# Side-chain swaps in a minibinder against a UPF0149 family protein

The surface covered by the binder was a stretch of helices and adjoining loops on a UPF0149 family protein from Pasteurellaceae. It mixed leucines, methionines and aromatic rings with polar and charged side chains, and included the target's N-terminal segment. The binder was a 63-residue minibinder with three helices.

Target sequence: MMTMMDSNPLTEDELEELDQLILEYASEEDDRGIYSLVELDGFLTAILSSPTLIQPSQWLPRLWGYQEPQWKNKKALERYLDLIFRYYNELIDRLNRGKGVYYAQFEIRDFGDGEFFISEDWCITYMYGIELAGIQQLPKDIQPELDLIKYYSTLVEQPNEITNEELNRQAEKIENAALKIYQYVKDNLYKP

Starting binder sequence: MVKITKEEFKKYGAGELKEELENIFEDFEDDGDESLEDLFKKVLDNLDKLNKKASEKKAELNQ

The predicted pose of the binder on its target:
Amino acid sequence: MMTMMDSNPLTEDELEELDQLILEYASEEDDRGIYSLVELDGFLTAILSSPTLIQPSQWLPRLWGYQEPQWKNKKALERYLDLIFRYYNELIDRLNRGKGVYYAQFEIRDFGDGEFFISEDWCITYMYGIELAGIQQLPKDIQPELDLIKYYSTLVEQPNEITNEELNRQAEKIENAALKIYQYVKDNLYKP
Amino acid sequence: MVKITKEEFKKYGAGELKEELENIFEDFEDDGDESLEDLFKKVLDNLDKLNKKASEKKAELNQ
């Protein structure tokens, strides 16, 4: 029985399973799909921030660069969709609960000095979602937040000697910008 | 998909679409005439309908 409509939270093992399935189904083409849970989170955050409803039929094929996977069987297809839509629903809940609950799923690394965030891949796929939503610009009151995410989506490399603290500060700013955009659109622009 | 309770889901007609989705998976047979790609298309069409109904209900409650 499919449980995706009940919005049961994903366990850590299920999040790892989803991350692996996303990579398994990733497109080999240069017009690449989504390769990780990090990238899914960035993409879906933008989709959910659209002033209009973006339907699953519009965004699901984008995950694989419009090259539908060869589904192994009914159970594999059902499991994949179950995990995707449970994640989608959890992200909606996080966004709606806002500051203090919301977090962006950035890549985490640790080279021995403690954990820090890498945010560029998240920003890249966020901008894929902005493009799919047809958003060319937002009102002046909120455009700077989009510009910030866009900047990091095009950043080729960080400065040499950038510290973990600076990377974490960038991530926090990006996370705050994403939440502000979501809230602004929901409160001021959304037309279902 | 907008999160709503099972009771709210049934109350506003979305329960019928959820039941249809469950039936689509139950009725599919791996050795039947229908491909997995056809199954996926049917499921996706149903998910769109559920997503739209859930979104419309959320908007009505927020007015």

Every structure and every effect on binding described here was computed by a predictive model, and none was measured.

## Candidate 1: D30Y and S55A

It seemed that D30Y with S55A left predicted affinity for the target far lower than in the starting design. The binder's loop residue Asp30 had only grazed target Lys74, while its Ser55, in helix 3, had rested against target Leu53 and hydrogen bonded to target Tyr190. The candidate could not be placed reliably on the target, so there were no new contacts to show which swap mattered. The starting design was kept.

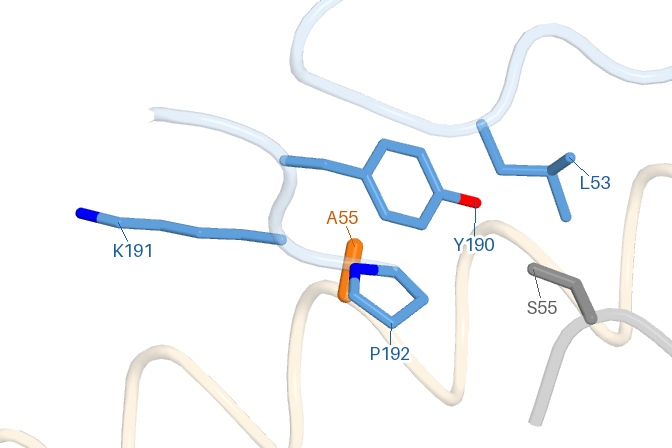
S55A, with the variant laid onto the earlier pose, showing the old side chain in gray, the new one in orange, and target Leu53, Tyr190, Lys191 and Pro192 in blue. Here and below, any dashes link polar atoms that lie close in one sampled model; the text goes by what most predictions agree on, which may be fewer bonds.

## Candidate 2: F25V and E26Y

Introducing F25V and E26Y into the binder sharply decreased its predicted affinity. In binder helix 2, Phe25 had lain against target Met2, Lys74 and Glu78, with a backbone hydrogen bond to Lys74, which binder Glu26 only brushed. No dependable complex emerged, and the pair was dropped. Valine may have been too short to replace the ring, and it also suits helices less well, though the tyrosine could have contributed.

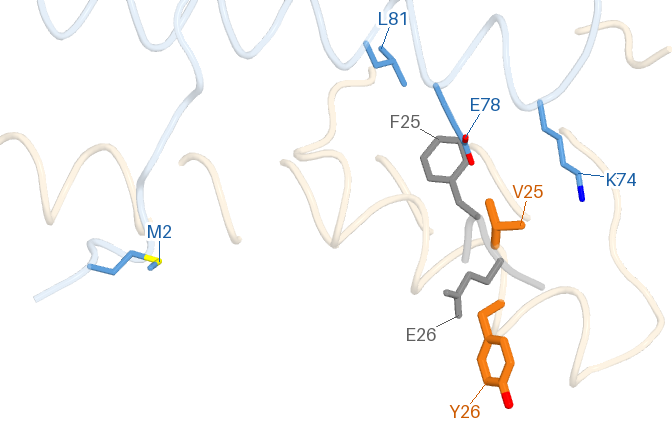
F25V and E26Y beside target Met2, Lys74, Glu78 and Leu81.

## Candidate 3: D30F and S55A

The binder with D30F and S55A was predicted to underperform the starting design by a wide margin. Nothing could be said about what replaced the light touch of binder Asp30 on target Lys74, or the contacts of binder Ser55, because the placement was uncertain. An aromatic ring at position 30 would give up any attraction to that lysine. However, both aromatic swaps came with S55A, so this result did not separate the two positions.

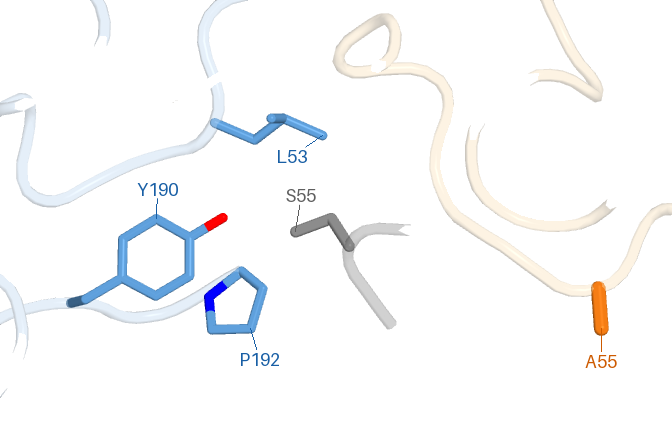
S55A, with the variant laid onto the earlier pose, near target Leu53, Tyr190 and Pro192.

## Candidate 4: F9I and L44F

The variant with F9I and L44F was modelled as a much worse binder than the starting design. Phe9, in binder helix 1, had touched target Met5, and Leu44, in binder helix 3, had sat against target Pro56, Ser57 and Leu60. The model found no convincing arrangement for the candidate. A rigid ring may have crowded the leucine's site, or the smaller isoleucine may have covered the methionine less well.

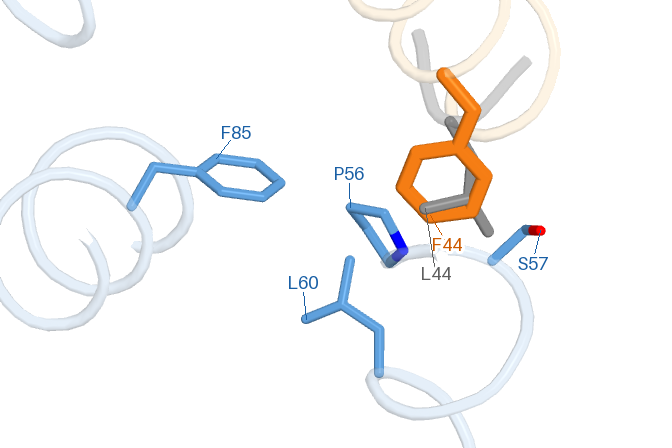
L44F among target Pro56, Ser57, Leu60 and Phe85.

## Candidate 5: L36K and E37P

Introducing L36K and E37P greatly lowered the binder's computed affinity. Early in binder helix 3, Leu36 had leaned on target Trp71, Asn73 and Lys74, and binder Glu37 had stood near the like charge of target Glu68. The swaps removed that acid but gave no trustworthy pose. Plausibly a lysine was unwelcome beside target Lys74, or the proline, which has no backbone amide hydrogen, disturbed the helix.

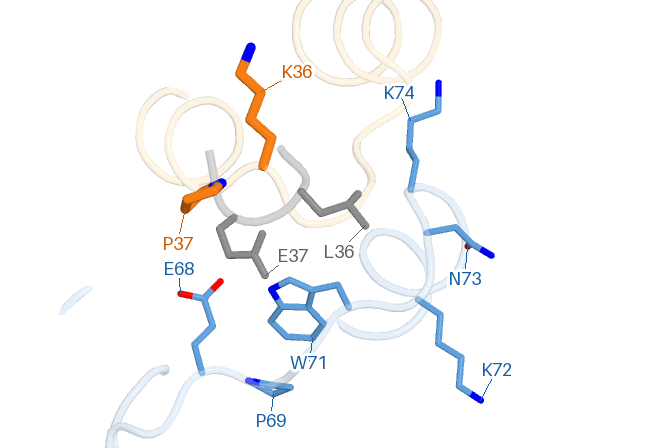
L36K and E37P, with the variant laid onto the earlier pose, beside target Glu68, Trp71, Asn73 and Lys74.

## Candidate 6: L44Q and S55R

L44Q with S55R appeared to leave predicted affinity far lower. Both swaps were in binder helix 3: glutamine put a polar amide where leucine had met target Pro56, Ser57 and Leu60, and arginine put a long, charged chain where serine had met target Leu53 and Tyr190. With the complex unresolved, the cost of burying the amide and crowding by the arginine were both only possible explanations.

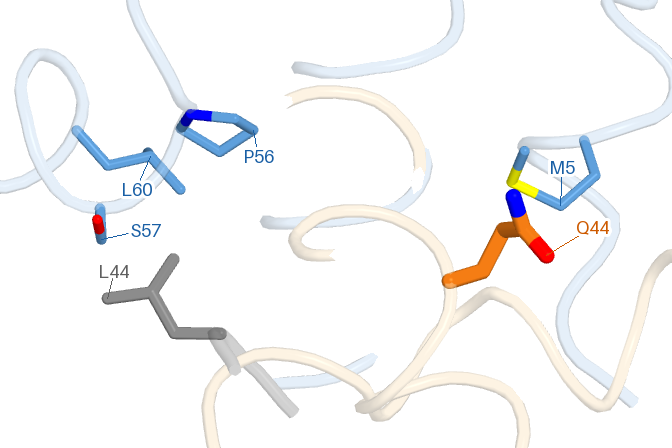
L44Q, with the variant laid onto the earlier pose, near target Met5, Pro56, Ser57 and Leu60.

## Candidate 7: E22K and D48S

Introducing E22K and D48S decreased the binder's expected affinity. Asp48, in binder helix 3, had hydrogen bonded to both the side chain and backbone of target Ser57 and made a backbone hydrogen bond to target Gln55. Ser48 only skimmed those residues. In binder helix 2, Glu22 had made faint contact with target Met2, and Lys22 found no lasting partner.

The binder shifted, bringing its Ile4 and Thr5 to target Tyr190 and its Lys6 to the backbone of target Leu48. Meanwhile its Phe40 left target Leu81, and its Leu44 left target Pro56 and Ser57. This suggested that the aspartate's hydrogen bonds had helped hold helix 3 in register. The starting design remained the best design so far.

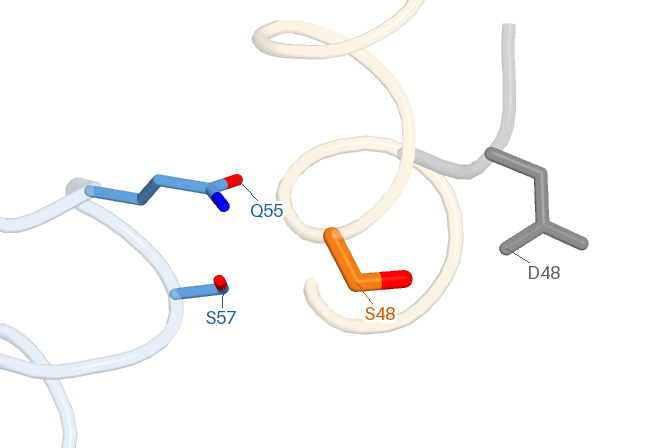
D48S, with the old binder laid onto the new pose, next to target Gln55 and Ser57.

## Candidate 8: K3T and F25Q

The binder with K3T and F25Q fell far short of the starting design in predicted binding. Its loop residue Lys3 had touched target Ser7, and its Phe25 had spanned target Met2, Lys74 and Glu78. The new contacts could not be determined. Both valine and glutamine at position 25 had now accompanied large losses, which pointed to a need for the broad nonpolar ring, although neither was tried alone.

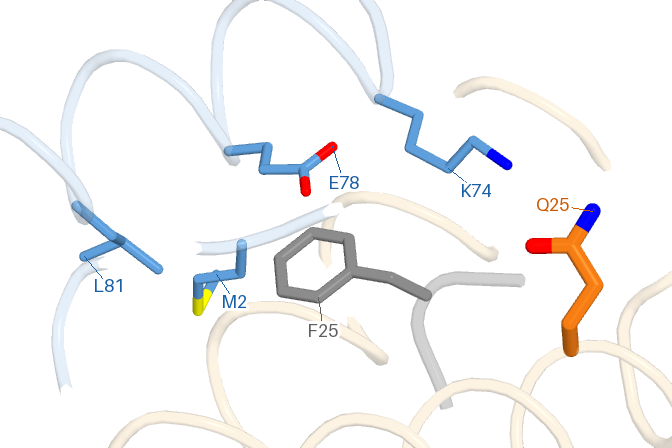
F25Q, with the variant laid onto the earlier pose, beside target Met2, Lys74, Glu78 and Leu81.

## Candidate 9: E26M and E37T

The variant with E26M and E37T was predicted to be a far poorer binder than the starting design. Binder Glu26 had scarcely reached target Lys74, and binder Glu37 had faced the like-charged target Glu68, so the old contacts did not explain the loss, and no reliable new ones were available. As in candidate 5, removing an apparent repulsion was not enough to improve the design.

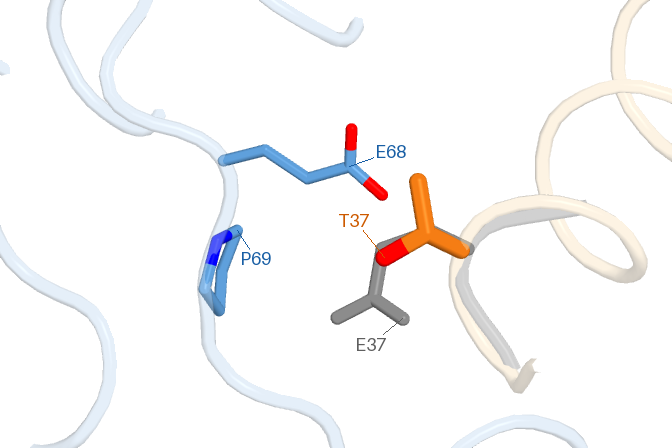
E37T near target Glu68 and Pro69.

## Candidate 10: L36E and N51Q

Introducing L36E and N51Q steeply lowered modelled affinity. In binder helix 3, Leu36 had covered target Trp71, Asn73 and Lys74, and Asn51 had met target Pro56. The candidate had no well-defined position on the target. Charges of either sign at position 36 had now fared badly, consistent with a preference for nonpolar contact beside the tryptophan, though the partner swaps could have shared the blame.

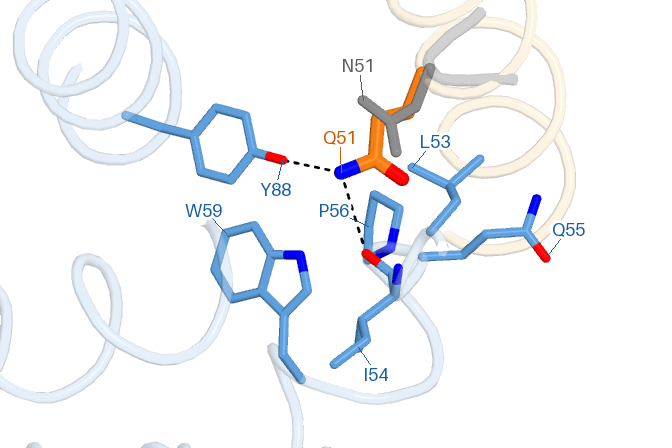
N51Q among target Leu53, Ile54, Gln55, Pro56, Trp59 and Tyr88.

## Candidate 11: I4F and F40L

It seemed that I4F with F40L left predicted affinity higher. Leu40, in binder helix 3, reached the same target residues as the phenylalanine had: Trp64, Glu68, Trp71, Leu77 and Leu81. Binder loop position 4 had no persistent contact before or after. Elsewhere, binder Asp30 settled against target Asn73, and binder Glu37 against target Glu68. The smaller leucine may have let this end of the helix sit closer, but its effect was not isolated. Both swaps were carried forward in the new best design so far.

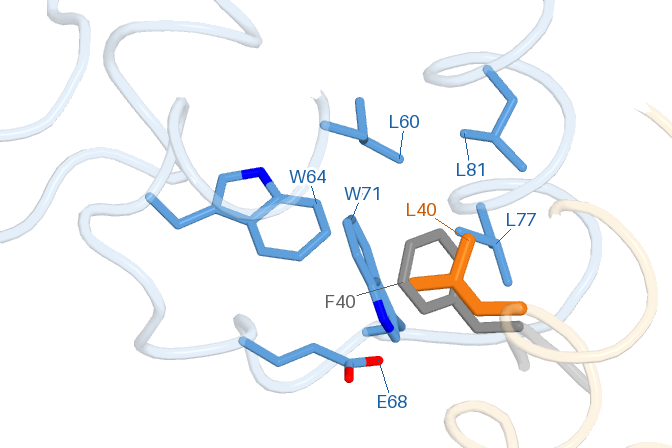
F40L among target Leu60, Trp64, Glu68, Trp71, Leu77 and Leu81.

## Candidate 12: K18W and S55A

Introducing K18W and S55A greatly increased predicted affinity over the best design so far. In that design, Lys18 of binder helix 2 had formed a salt bridge with target Asp6. Trp18 instead lay against target Met5, a favorable kind of pairing between an aromatic ring and a sulfur-bearing chain. Binder Ala55 kept the contact with target Leu53 but gave up the hydrogen bond to target Tyr190.

The binder's N-terminus also engaged, with its Met1 and Lys3 on target Ile92 and its Phe4 on target Pro56. Its Leu21 and Leu47 lost target Met4, and its Phe25 stopped pressing on target Lys74. Added nonpolar contact and alanine's preference for helices could each have helped. Since S55A was tolerated here, the aromatic swaps at position 30 became the likelier trouble in candidates 1 and 3. K18W and S55A were both carried forward.

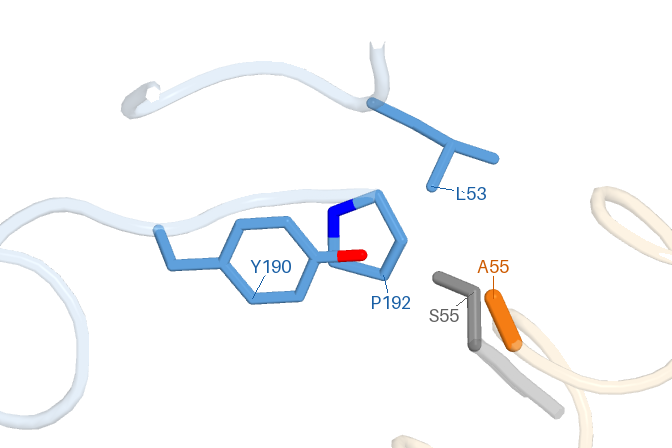
S55A beside target Leu53, Tyr190 and Pro192.

## Candidate 13: L44N and D48E

The binder with L44N and D48E heavily underperformed the best design so far in the prediction. Binder Asn44 traded the leucine's fit against target Pro56, Ser57 and Leu60 for hydrogen bonds to target Gln55 and Ser57. Binder Glu48 lost the aspartate's hydrogen bonds and only grazed target Leu53 and Gln55. The pose moved, and binder Phe25 lost its backbone hydrogen bond to target Lys74. Apparently, new polar bonds and a conserved charge could not replace the original leucine and shorter acid. Neither swap was kept.

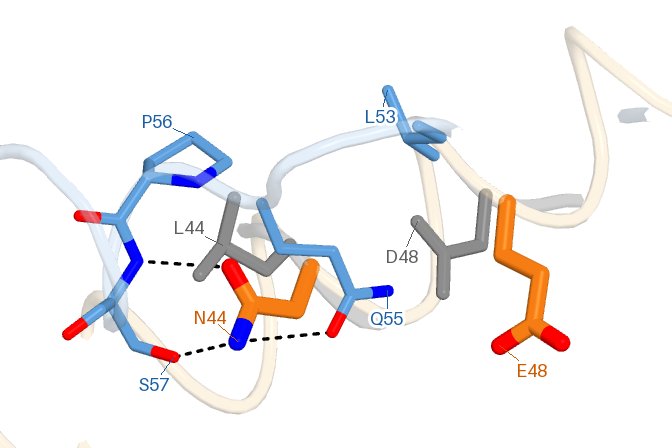
L44N and D48E, with the old binder laid onto the new pose, near target Leu53, Gln55, Pro56 and Ser57.

## Candidate 14: T5S and L40M

The variant with T5S and L40M was computed to be about as good a binder as the best design so far. Binder Met40 kept all the leucine's partners and also reached target Leu60, while loop position 5 stayed at the fringe of the interface. Binder Trp18 and Leu21 gained target Met2, but binder Leu39 lost target Leu77. The site around target Trp64 and Trp71 seemed to accept either flexible, nonpolar chain. The pair was not adopted.

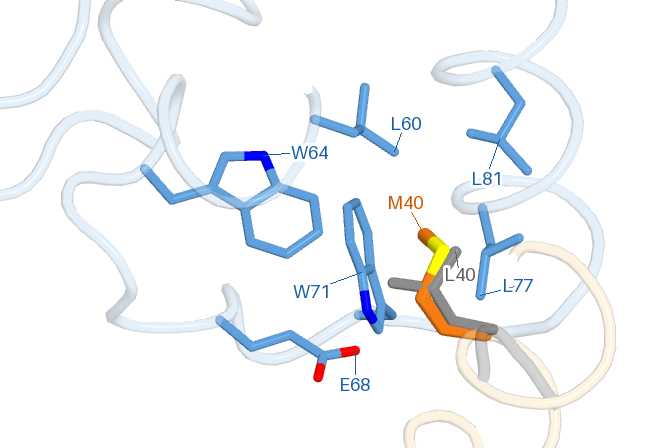
L40M among target Leu60, Trp64, Glu68, Trp71, Leu77 and Leu81.

## Candidate 15: L36F and A59M

Introducing L36F and A59M kept predicted affinity roughly level. Binder Phe36 retained target Trp71 and Asn73 but let go of target Lys74, against which binder Phe25 rested again. Near the far end of binder helix 3, Met59 added target Tyr190 to the alanine's contact with target Pro192, while binder Lys3 lost target Ile92. Gains and losses may have cancelled, and the result fitted a nonpolar preference at position 36. The best design so far stood.

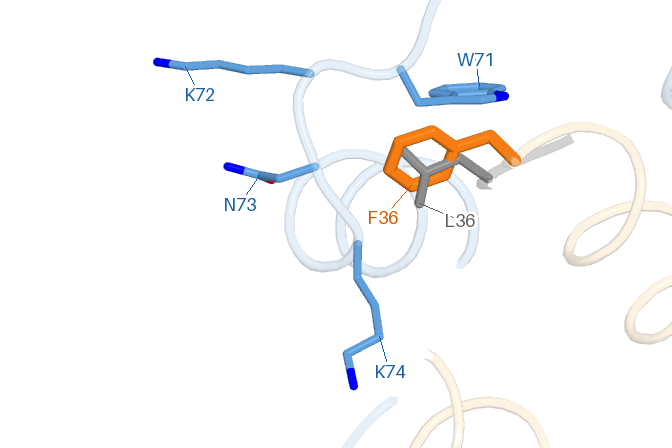
L36F beside target Trp71, Lys72, Asn73 and Lys74.

## Candidate 16: L40V and L44Y

L40V with L44Y appeared to leave expected affinity much lower. Binder Val40 held only target Leu77, losing target Trp64, Glu68, Trp71 and Leu81. Binder Tyr44 kept target Leu60 and reached Trp64, but left target Pro56 and Ser57. Valine was probably too short for its site, and the larger ring a helical turn away evidently did not compensate. Both swaps were discarded.

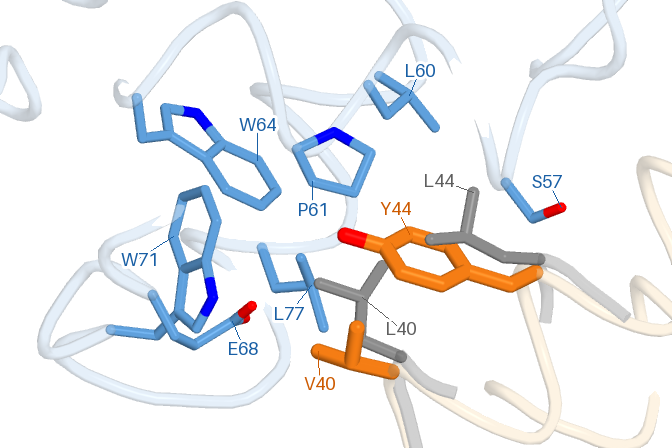
L40V and L44Y near target Ser57, Leu60, Trp64, Trp71 and Leu77.

## Candidate 17: N23D and N62E

Introducing N23D and N62E left predicted affinity essentially unchanged. Neither position 23, in binder helix 2, nor position 62, in helix 3, held a lasting target contact before or after. Binder Trp18 and Leu21 picked up target Met2, and binder Phe25 lost target Met1. The added acids probably faced solvent, where they mattered little, and they were not carried forward.

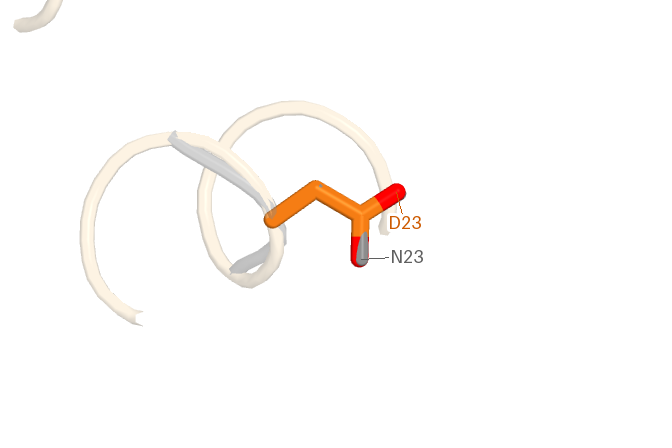
N23D, with no target residue close enough to be drawn.

## The final design

The best design overall was candidate 12, carrying I4F, K18W, F40L and S55A. It was predicted to bind far better than the start, and its interface was modelled with confidence.

Final binder sequence: MVKFTKEEFKKYGAGELWEELENIFEDFEDDGDESLEDLLKKVLDNLDKLNKKAAEKKAELNQ

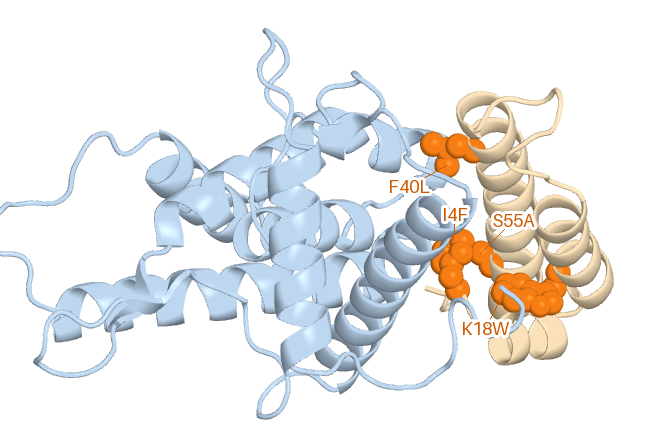
The whole final complex, with the target in pale blue, the binder in pale orange, and the side chains changed by I4F, K18W, F40L and S55A as orange spheres.

## What this target wanted from a binder

Because swaps came in pairs, preferences at single positions remained inferences. The predictions favored a nonpolar face on binder helix 3: leucine or phenylalanine at 36 beside target Trp71, leucine or methionine at 40 against target Trp64, Trp71, Leu77 and Leu81, and leucine at 44 over target Pro56 and Leu60. Next to that face, they favored aspartate at 48 for hydrogen bonds with target Gln55 and Ser57, and a small residue at 55 against target Leu53.

On binder helix 2, they favored phenylalanine at 25 and tryptophan at 18, against the target's N-terminal methionines. In the final model, binder Phe4 extended the interface over target Pro56, Phe85 and Tyr88, and binder Lys3 formed a salt bridge with target Asp93.

The predictions argued against charges at binder position 36, valine at 40, polar or aromatic residues at 44, serine or glutamate at 48, smaller side chains at 25, aromatic rings at 30, and proline or threonine at 37.